# Nanobody Recognition of a Monooxygenase-Family Surface: Reading an Interface Through Substitutions

## The target and its site

The target is an antibiotic biosynthesis monooxygenase family protein from Pseudomonadota. The sequence shown may be one domain of a longer protein.

Target sequence: MDETSPVERQLAAEAAPAVLINLLTLDGADKARFPEAWTGDARFMRRQPGIIPTQLHRAIGESPTCLNHALWESTGTFRAAFTHPEFTARLSAYPSTAVASLHLFQQVAANGICAG

The binder is a nanobody, a single antibody domain that reaches its target mainly through three loops, CDR1, CDR2 and CDR3. Both chains are numbered sequentially from their first residue, not by an antibody scheme.

Starting binder sequence: QVQLQESGGGLVQAGGSLRLSCAASGRGYSYFLGGWYRQAPGKERELVATILSDGSTNYADSVRGRFTIARDNAKNTVYLQMNSLNPEDTAVYYCNALASGIGSNPYRLYWGQGTQVTVSS

The site combines three kinds of surface. Helices supply greasy side chains such as Val7, Leu11 and Phe82, alongside the charged Glu8 and Arg79. A strand from Ala98 to His103 offers backbone groups for hydrogen bonding. Loops around Glu3 to Ser5 and Tyr94 to Thr97 add small and polar residues.

Every structure and ranking below is computed, not measured, and any of them may be mistaken. Each round changes the template, meaning the best-ranked design so far, and compares the result with it.

## Round 1: serine 56 to aspartate, threonine 57 to alanine, isoleucine 102 to valine

Two substitutions fall in CDR2 and one in CDR3. Together they rank higher than the starting design, so all three enter the template. Ser56 and Thr57 have no steady contact with the target beforehand, and Ile102 only grazes the target's Glu3. Afterwards Asp56 forms a salt bridge with the target's Arg79, as does the binder's unchanged Asp54, while Val102 packs against Glu3. Ala57 still touches nothing. Opposite charges meeting at Arg79 may explain the gain, but the three changes are not separated here.

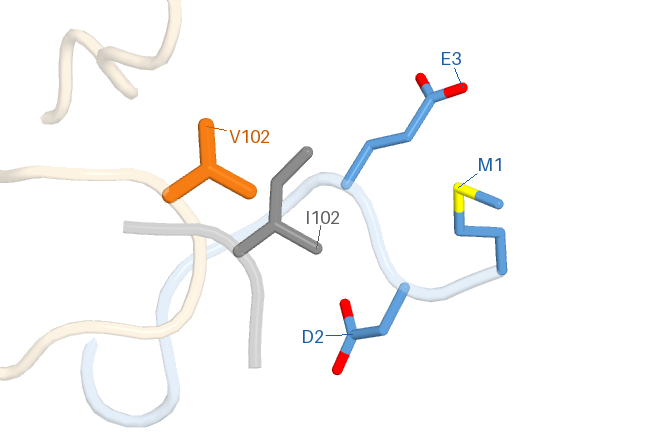
Close-up of isoleucine 102 to valine, with the old side chain gray, the new one orange, and the target's Met1, Asp2 and Glu3 blue. Each close-up shows one of several predicted models, with close polar atoms joined by dashes; the discussion ignores those that don't recur across predictions.

## Round 2: leucine 52 to lysine

This CDR2 substitution ranks far lower, and the template stays as it was. Leu52 packs on the target's Thr83. With Lys52 the model gives no pose reliable enough to compare contacts. A plausible reason is polarity: a charged chain replaces a greasy one at a packed position.

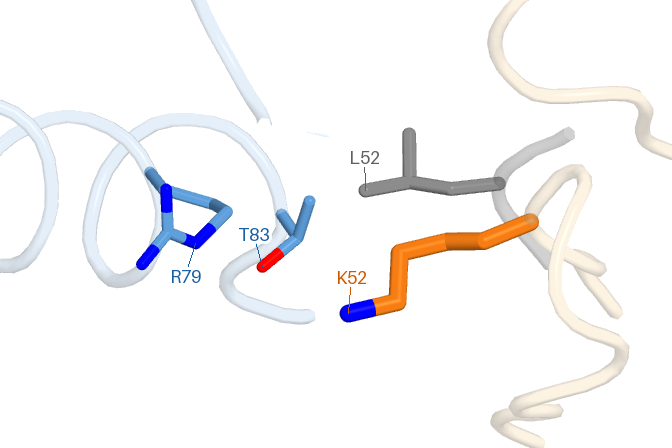
Close-up of leucine 52 to lysine, with the target's Arg79 and Thr83.

## Round 3: asparagine 58 to serine

Also in CDR2, this substitution ranks lower and is not kept. Asn58 packs on the target's Thr83 and Pro85, whereas Ser58 reaches only Pro85. The salt bridge between the binder's Asp56 and the target's Arg79 disappears as well. Serine is the shorter side chain, which probably accounts for the lost contact with Thr83.

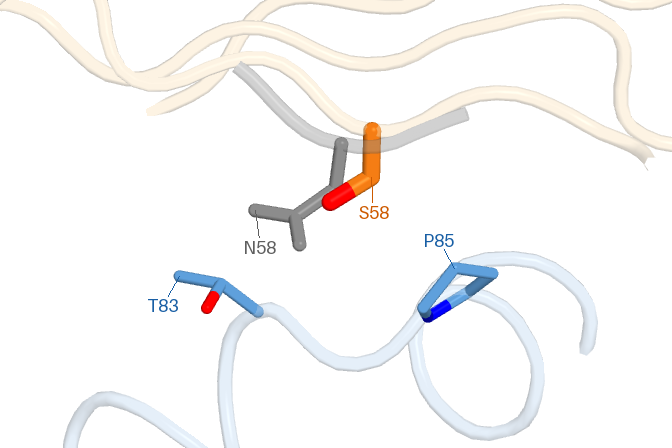
Close-up of asparagine 58 to serine, with the target's Thr83 and Pro85.

## Round 4: leucine 52 to asparagine, proline 106 to valine, tyrosine 107 to histidine

One CDR2 and two CDR3 substitutions, made together, rank far lower, so none is carried forward. In the template, Leu52 packs on the target's Thr83 and Pro106 on its Val99. Tyr107 hydrogen-bonds to Ser5, packs on Val7 and pairs backbone to backbone with Ala100. No trustworthy pose emerges for the new trio. Asn52, like the lysine tried before it, puts a polar group where leucine packs, but this round cannot say which change does the damage.

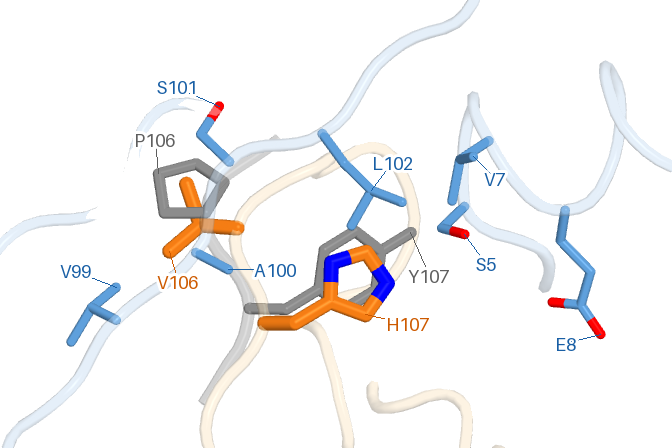
Close-up of tyrosine 107 to histidine and proline 106 to valine, with the target's Ser5, Val7, Glu8, Val99, Ala100, Ser101 and Leu102.

## Round 5: threonine 50 to glutamine

Here a CDR2 residue gets longer, and the design ranks lower; threonine stays. Thr50 packs on the target's Thr88. Gln50 keeps that packing and adds hydrogen bonds to Thr88 and to the backbone of Thr83. Elsewhere, the binder's Ser30 loses its hydrogen bond to the target's Glu8. Local contacts therefore improve while the ranking falls. The extra bulk may disturb the fit, though the contacts do not settle it.

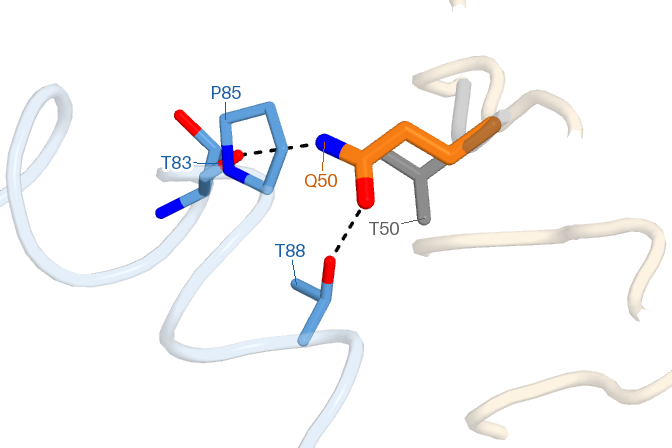
Close-up of threonine 50 to glutamine, with the target's Thr83, Pro85 and Thr88.

## Round 6: serine 30 to lysine

This CDR1 substitution ranks lower, leaving the template unchanged. Ser30 hydrogen-bonds to the target's Glu8. Lys30 bonds instead to the backbone of Glu3, and no salt bridge forms with either glutamate. One exchanged hydrogen bond is a thin explanation, but it does show that placing a positive charge near acidic residues does not guarantee a charge pair.

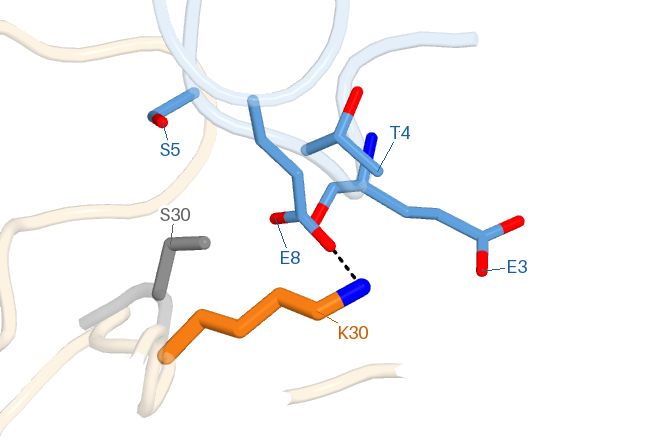
Close-up of serine 30 to lysine, with the target's Glu3, Thr4, Ser5 and Glu8.

## Round 7: aspartate 56 to serine

Returning this CDR2 position to its original serine ranks lower, so Asp56 remains. The substitution removes the salt bridge to the target's Arg79 and leaves Ser56 without a steady contact. The binder's Leu47, Thr50 and Asn105 also lose packing, while its Leu33 gains some on the target's Thr88. Because only one residue changes, this round isolates a predicted benefit of aspartate at 56, most simply read as charge pairing.

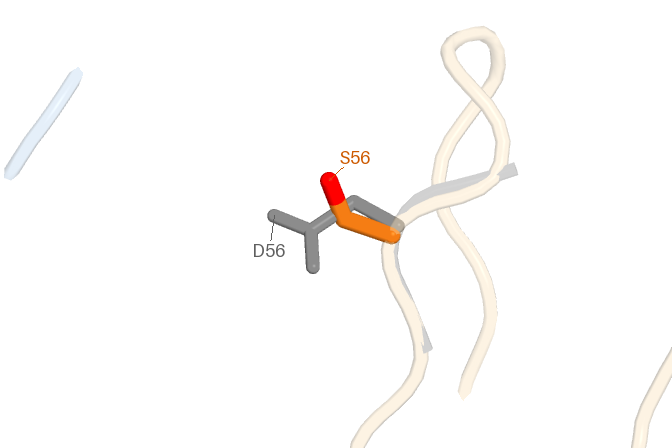
Close-up of aspartate 56 to serine, with the old binder laid onto the new pose and no target residue close enough to be drawn.

## Round 8: glycine 34 to methionine

A bare glycine in CDR1 gains a long, greasy side chain, and the design ranks higher. Met34 joins the template. Neither residue steadily touches the target, so any effect must be indirect. The one new contact is the binder's Tyr107 packing on the target's Ser5. Perhaps the larger side chain steadies the binder from within, but the contacts alone cannot show that.

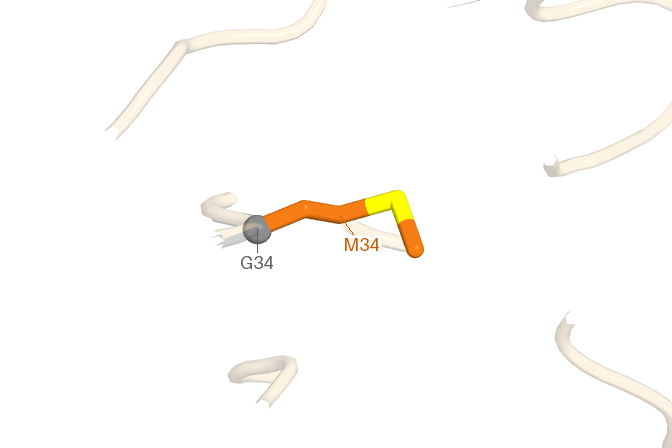
Close-up of glycine 34 to methionine, with no target residue close enough to be drawn.

## Round 9: aspartate 54 to glycine, aspartate 56 to serine, valine 102 to isoleucine

The combination ranks far lower, and the template is retained. Both CDR2 aspartates give up their salt bridges with the target's Arg79. In CDR3, Ile102 packs on Glu3 just as Val102 does. The binder's Phe32, Asn58 and Pro106 each lose a packing contact too. Removing both negative charges opposite an arginine is the likeliest cause, although the shares of Gly54 and Ile102 remain unknown.

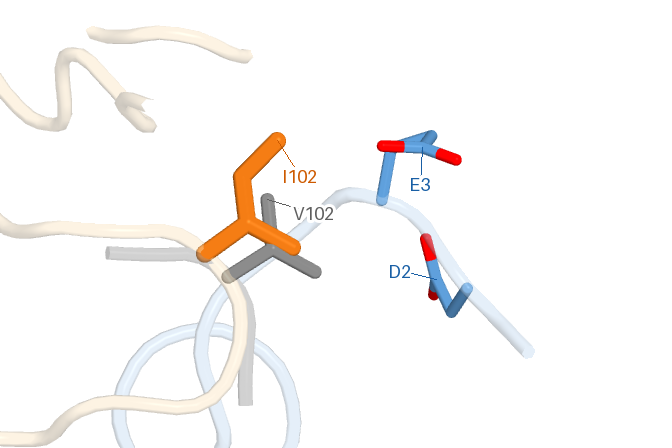
Close-up of valine 102 to isoleucine, with the target's Asp2 and Glu3.

## Round 10: arginine 108 to lysine

This CDR3 substitution preserves the positive charge, yet the design ranks far lower and arginine stays. Arg108 hydrogen-bonds to the backbone of the target's Ser96 and packs on Val99. Lys108 makes only faint contact with Ser96 and Ala98, and the binder's Phe32, Thr50 and Asn58 lose packing as well. Since the charge is unchanged, arginine's larger head group probably matters here.

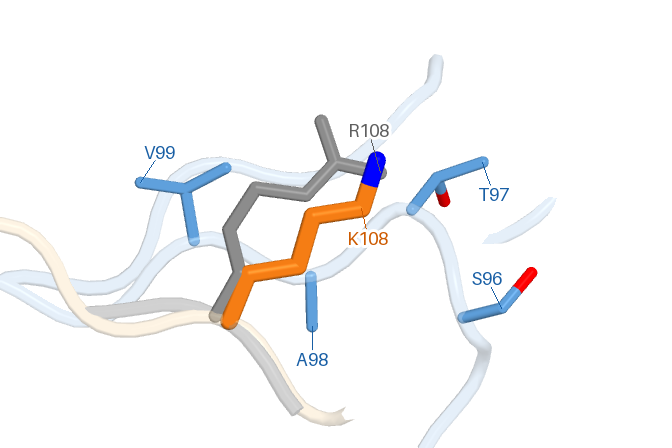
Close-up of arginine 108 to lysine, with the target's Ser96, Thr97, Ala98 and Val99.

## Round 11: serine 100 to alanine

Removing this CDR3 hydroxyl leaves the ranking about level, and the template does not change. Ser100 lies only at the edge of contact with the target's Ser5, and Ala100 has no steady contact. The binder's Arg108 also loses its packing on Val99. With so little contact to lose at position 100, a near-neutral result is unsurprising.

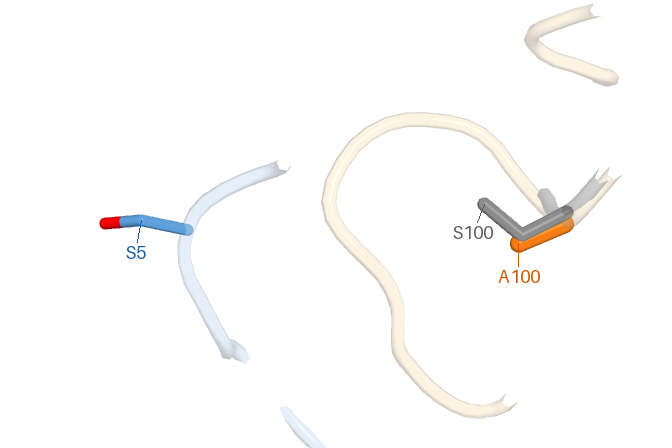
Close-up of serine 100 to alanine, with the target's Ser5.

## Round 12: phenylalanine 32 to tyrosine

One added hydroxyl in CDR1 makes the design rank far lower, so phenylalanine is kept. Phe32 packs on the target's Val7, Glu8, Leu11 and Phe82, and its backbone hydrogen-bonds to Glu8. No dependable pose is available for Tyr32. The likely difficulty is a polar group entering a largely greasy pocket.

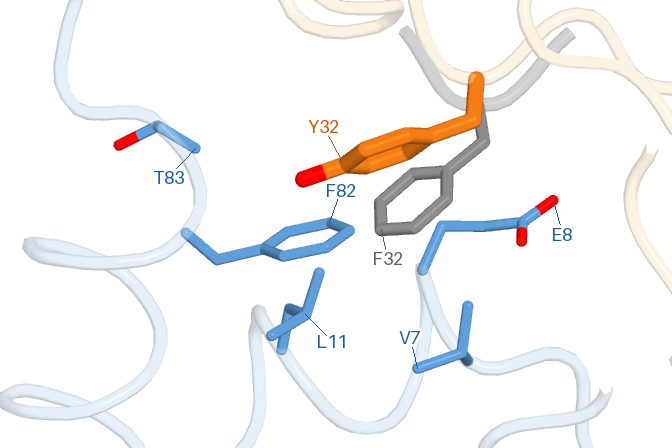
Close-up of phenylalanine 32 to tyrosine, with the target's Val7, Glu8, Leu11, Phe82 and Thr83.

## Round 13: tyrosine 107 to leucine

This CDR3 substitution ranks lower and is set aside. Tyr107 hydrogen-bonds to the target's Ser5, packs on Ser5, Val7 and Leu102, and pairs through its backbone with Ala100. Leu107 keeps the backbone pairing and the Leu102 contact, and adds packing on Phe82. Around it, the binder's Phe32 loses Val7 but gains Thr83, while Tyr37 and Thr50 both lose Thr88. Leucine cannot replace tyrosine's hydroxyl, but whether that decides the ranking is unclear.

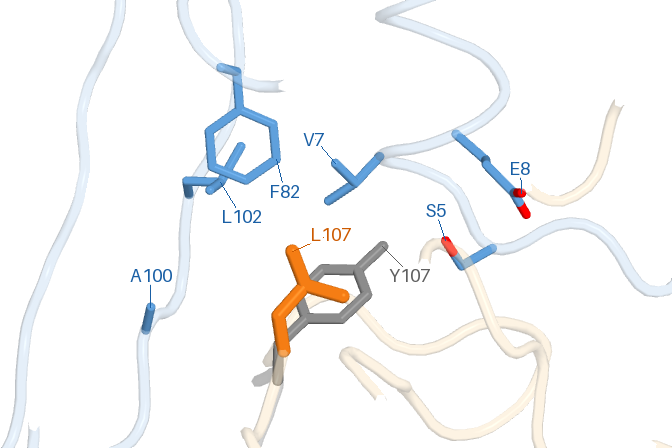
Close-up of tyrosine 107 to leucine, with the target's Ser5, Val7, Glu8, Phe82, Ala100 and Leu102.

## Round 14: tyrosine 107 to valine

A smaller greasy residue at the same position ranks about level with the template, which stays in place. Val107 loses every side-chain contact that Tyr107 makes and keeps only the backbone pairing with the target's Ala100. Nearby, the binder's Asn105 gains a hydrogen bond to His103 but gives up one to the backbone of Leu102. Valine loses more contacts here than leucine does, yet fares better, so contacts at 107 do not explain the difference.

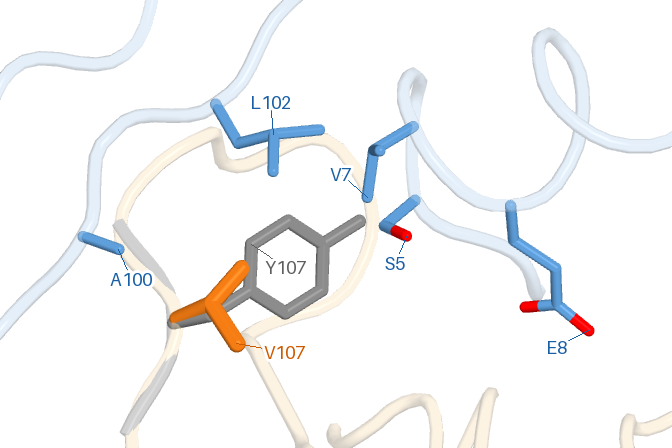
Close-up of tyrosine 107 to valine, with the target's Ser5, Val7, Glu8, Ala100 and Leu102.

## Round 15: serine 30 to histidine

Position 30 in CDR1 now takes an aromatic, polar residue, and the ranking barely moves; serine remains. Ser30 hydrogen-bonds to Glu8 and to the backbones of Glu3 and Ser5. His30 keeps only the bond to Glu3's backbone but packs on Glu3, Thr4 and Ser5. That broader packing may offset the lost hydrogen bonds, something the lysine at this position does not achieve.

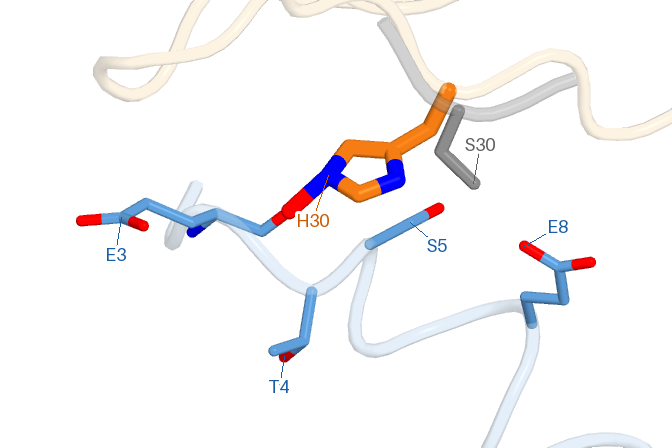
Close-up of serine 30 to histidine, with the target's Glu3, Thr4, Ser5 and Glu8.

## Round 16: threonine 50 to valine

Valine is close to threonine in size but lacks its hydroxyl, and this CDR2 substitution ranks far lower. Threonine stays. Both residues pack on the target's Thr88, so the direct contact hardly explains the drop. The binder's Asn58 trades packing on Thr83 for a hydrogen bond to that residue's backbone, and Ser30 loses its bond to the backbone of Glu3. The missing polarity at 50 may matter, but how is not evident.

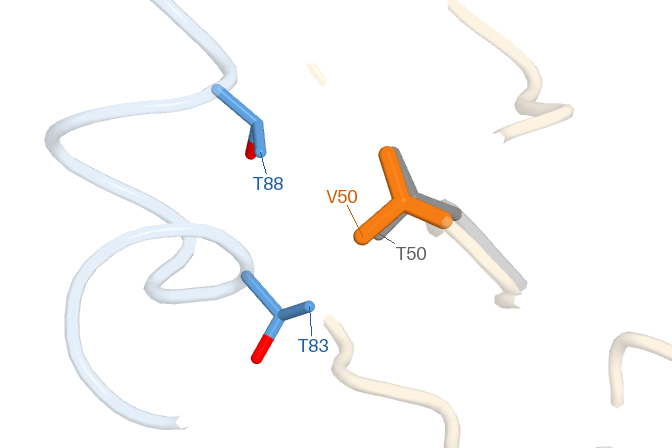
Close-up of threonine 50 to valine, with the target's Thr83 and Thr88.

## Round 17: leucine 98 to alanine

Trimming this CDR3 side chain ranks higher, and Ala98 enters the template. Leu98 makes only marginal contact with the target's Phe82, and Ala98 makes none. Other contacts rearrange: the binder's Ser100 hydrogen-bonds to Ser5, Gly103 pairs backbone to backbone with Thr4, and Ser30 packs on Thr4. Pro106, in exchange, loses its packing on Val99 and Ser101. A smaller side chain may let the loop settle more favorably.

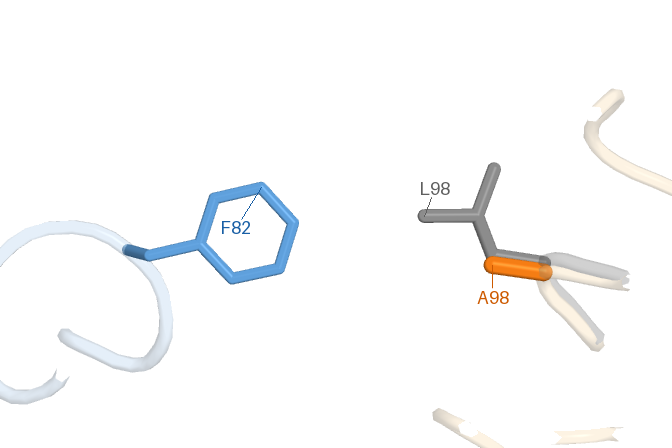
Close-up of leucine 98 to alanine, with the target's Phe82.

## Round 18: serine 30 to glycine

Removing the CDR1 side chain altogether ranks lower, and serine is retained. Ser30 packs on the target's Thr4 and hydrogen-bonds to Glu8, while Gly30 only skims Ser5 and Glu8. The binder's Ser100 loses its bond to Ser5, and Val102 its packing on Glu3, though Tyr107 gains a hydrogen bond to Ser5. With no side chain, glycine has nothing to replace what serine contributes.

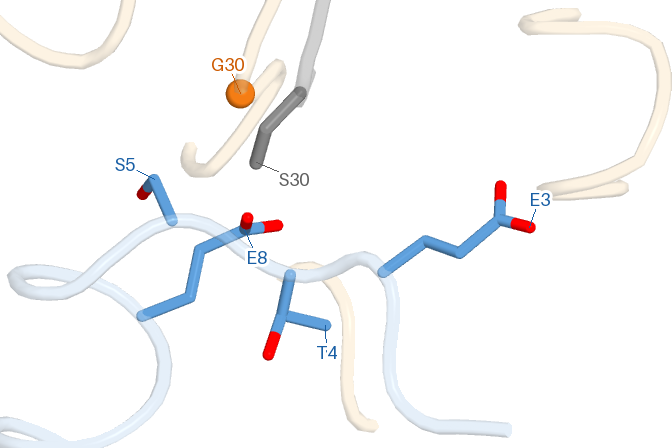
Close-up of serine 30 to glycine, with the target's Glu3, Thr4, Ser5 and Glu8.

## The overall best design

The best design is the template set in round 17. It carries Met34, Asp56, Ala57, Ala98 and Val102, and ranks far higher than the starting design. The model is only moderately confident in its interface.

Final binder sequence: QVQLQESGGGLVQAGGSLRLSCAASGRGYSYFLMGWYRQAPGKERELVATILSDGDANYADSVRGRFTIARDNAKNTVYLQMNSLNPEDTAVYYCNAAASGVGSNPYRLYWGQGTQVTVSS

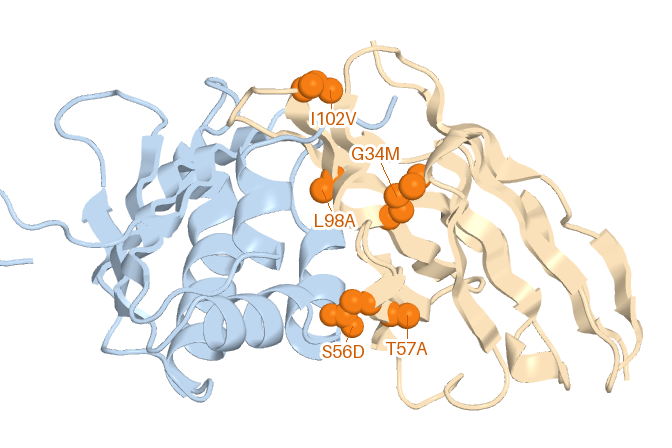
The whole final complex, with the target pale blue, the binder pale orange, and the side chains that differ from the start shown as orange spheres.

## What this target wants from a binder

The predictions favor a greasy core flanked by well-placed charge. At position 32, phenylalanine suits the pocket formed by the target's Val7, Leu11 and Phe82, and even one added hydroxyl is predicted to be costly. Position 52 favors leucine: lysine ranks far lower alone, and asparagine does so only within a group.

Opposite the target's Arg79, negative charge is favored. Asp56 is supported by a substitution of its own, while Asp54 is tested only in company. At 108, arginine is preferred to lysine, so positive charge alone is not enough near Ser96 and Val99.

Size and polarity need care at the CDR2 positions. Threonine at 50 outranks both a longer polar residue and a similar-sized greasy one, and asparagine at 58 outranks the shorter serine. At 30, serine and histidine rank about level, while lysine and glycine fall behind.

CDR3 is partly forgiving. Position 107 accepts tyrosine or valine but not leucine, and its histidine is untested alone. Position 100 tolerates alanine, though that was tested before Ser100 gained its modelled bond to Ser5. Alanine is favored at 98, and methionine at 34 helps without touching the target. The separate effects of Ala57 and Val102 remain open.

The things to avoid, then, are polar groups in the greasy pocket, loss of negative charge facing Arg79, and the assumption that more contacts mean a better design. Glutamine at 50 gains hydrogen bonds and still ranks lower; alanine at 98 gives up a marginal contact and ranks higher.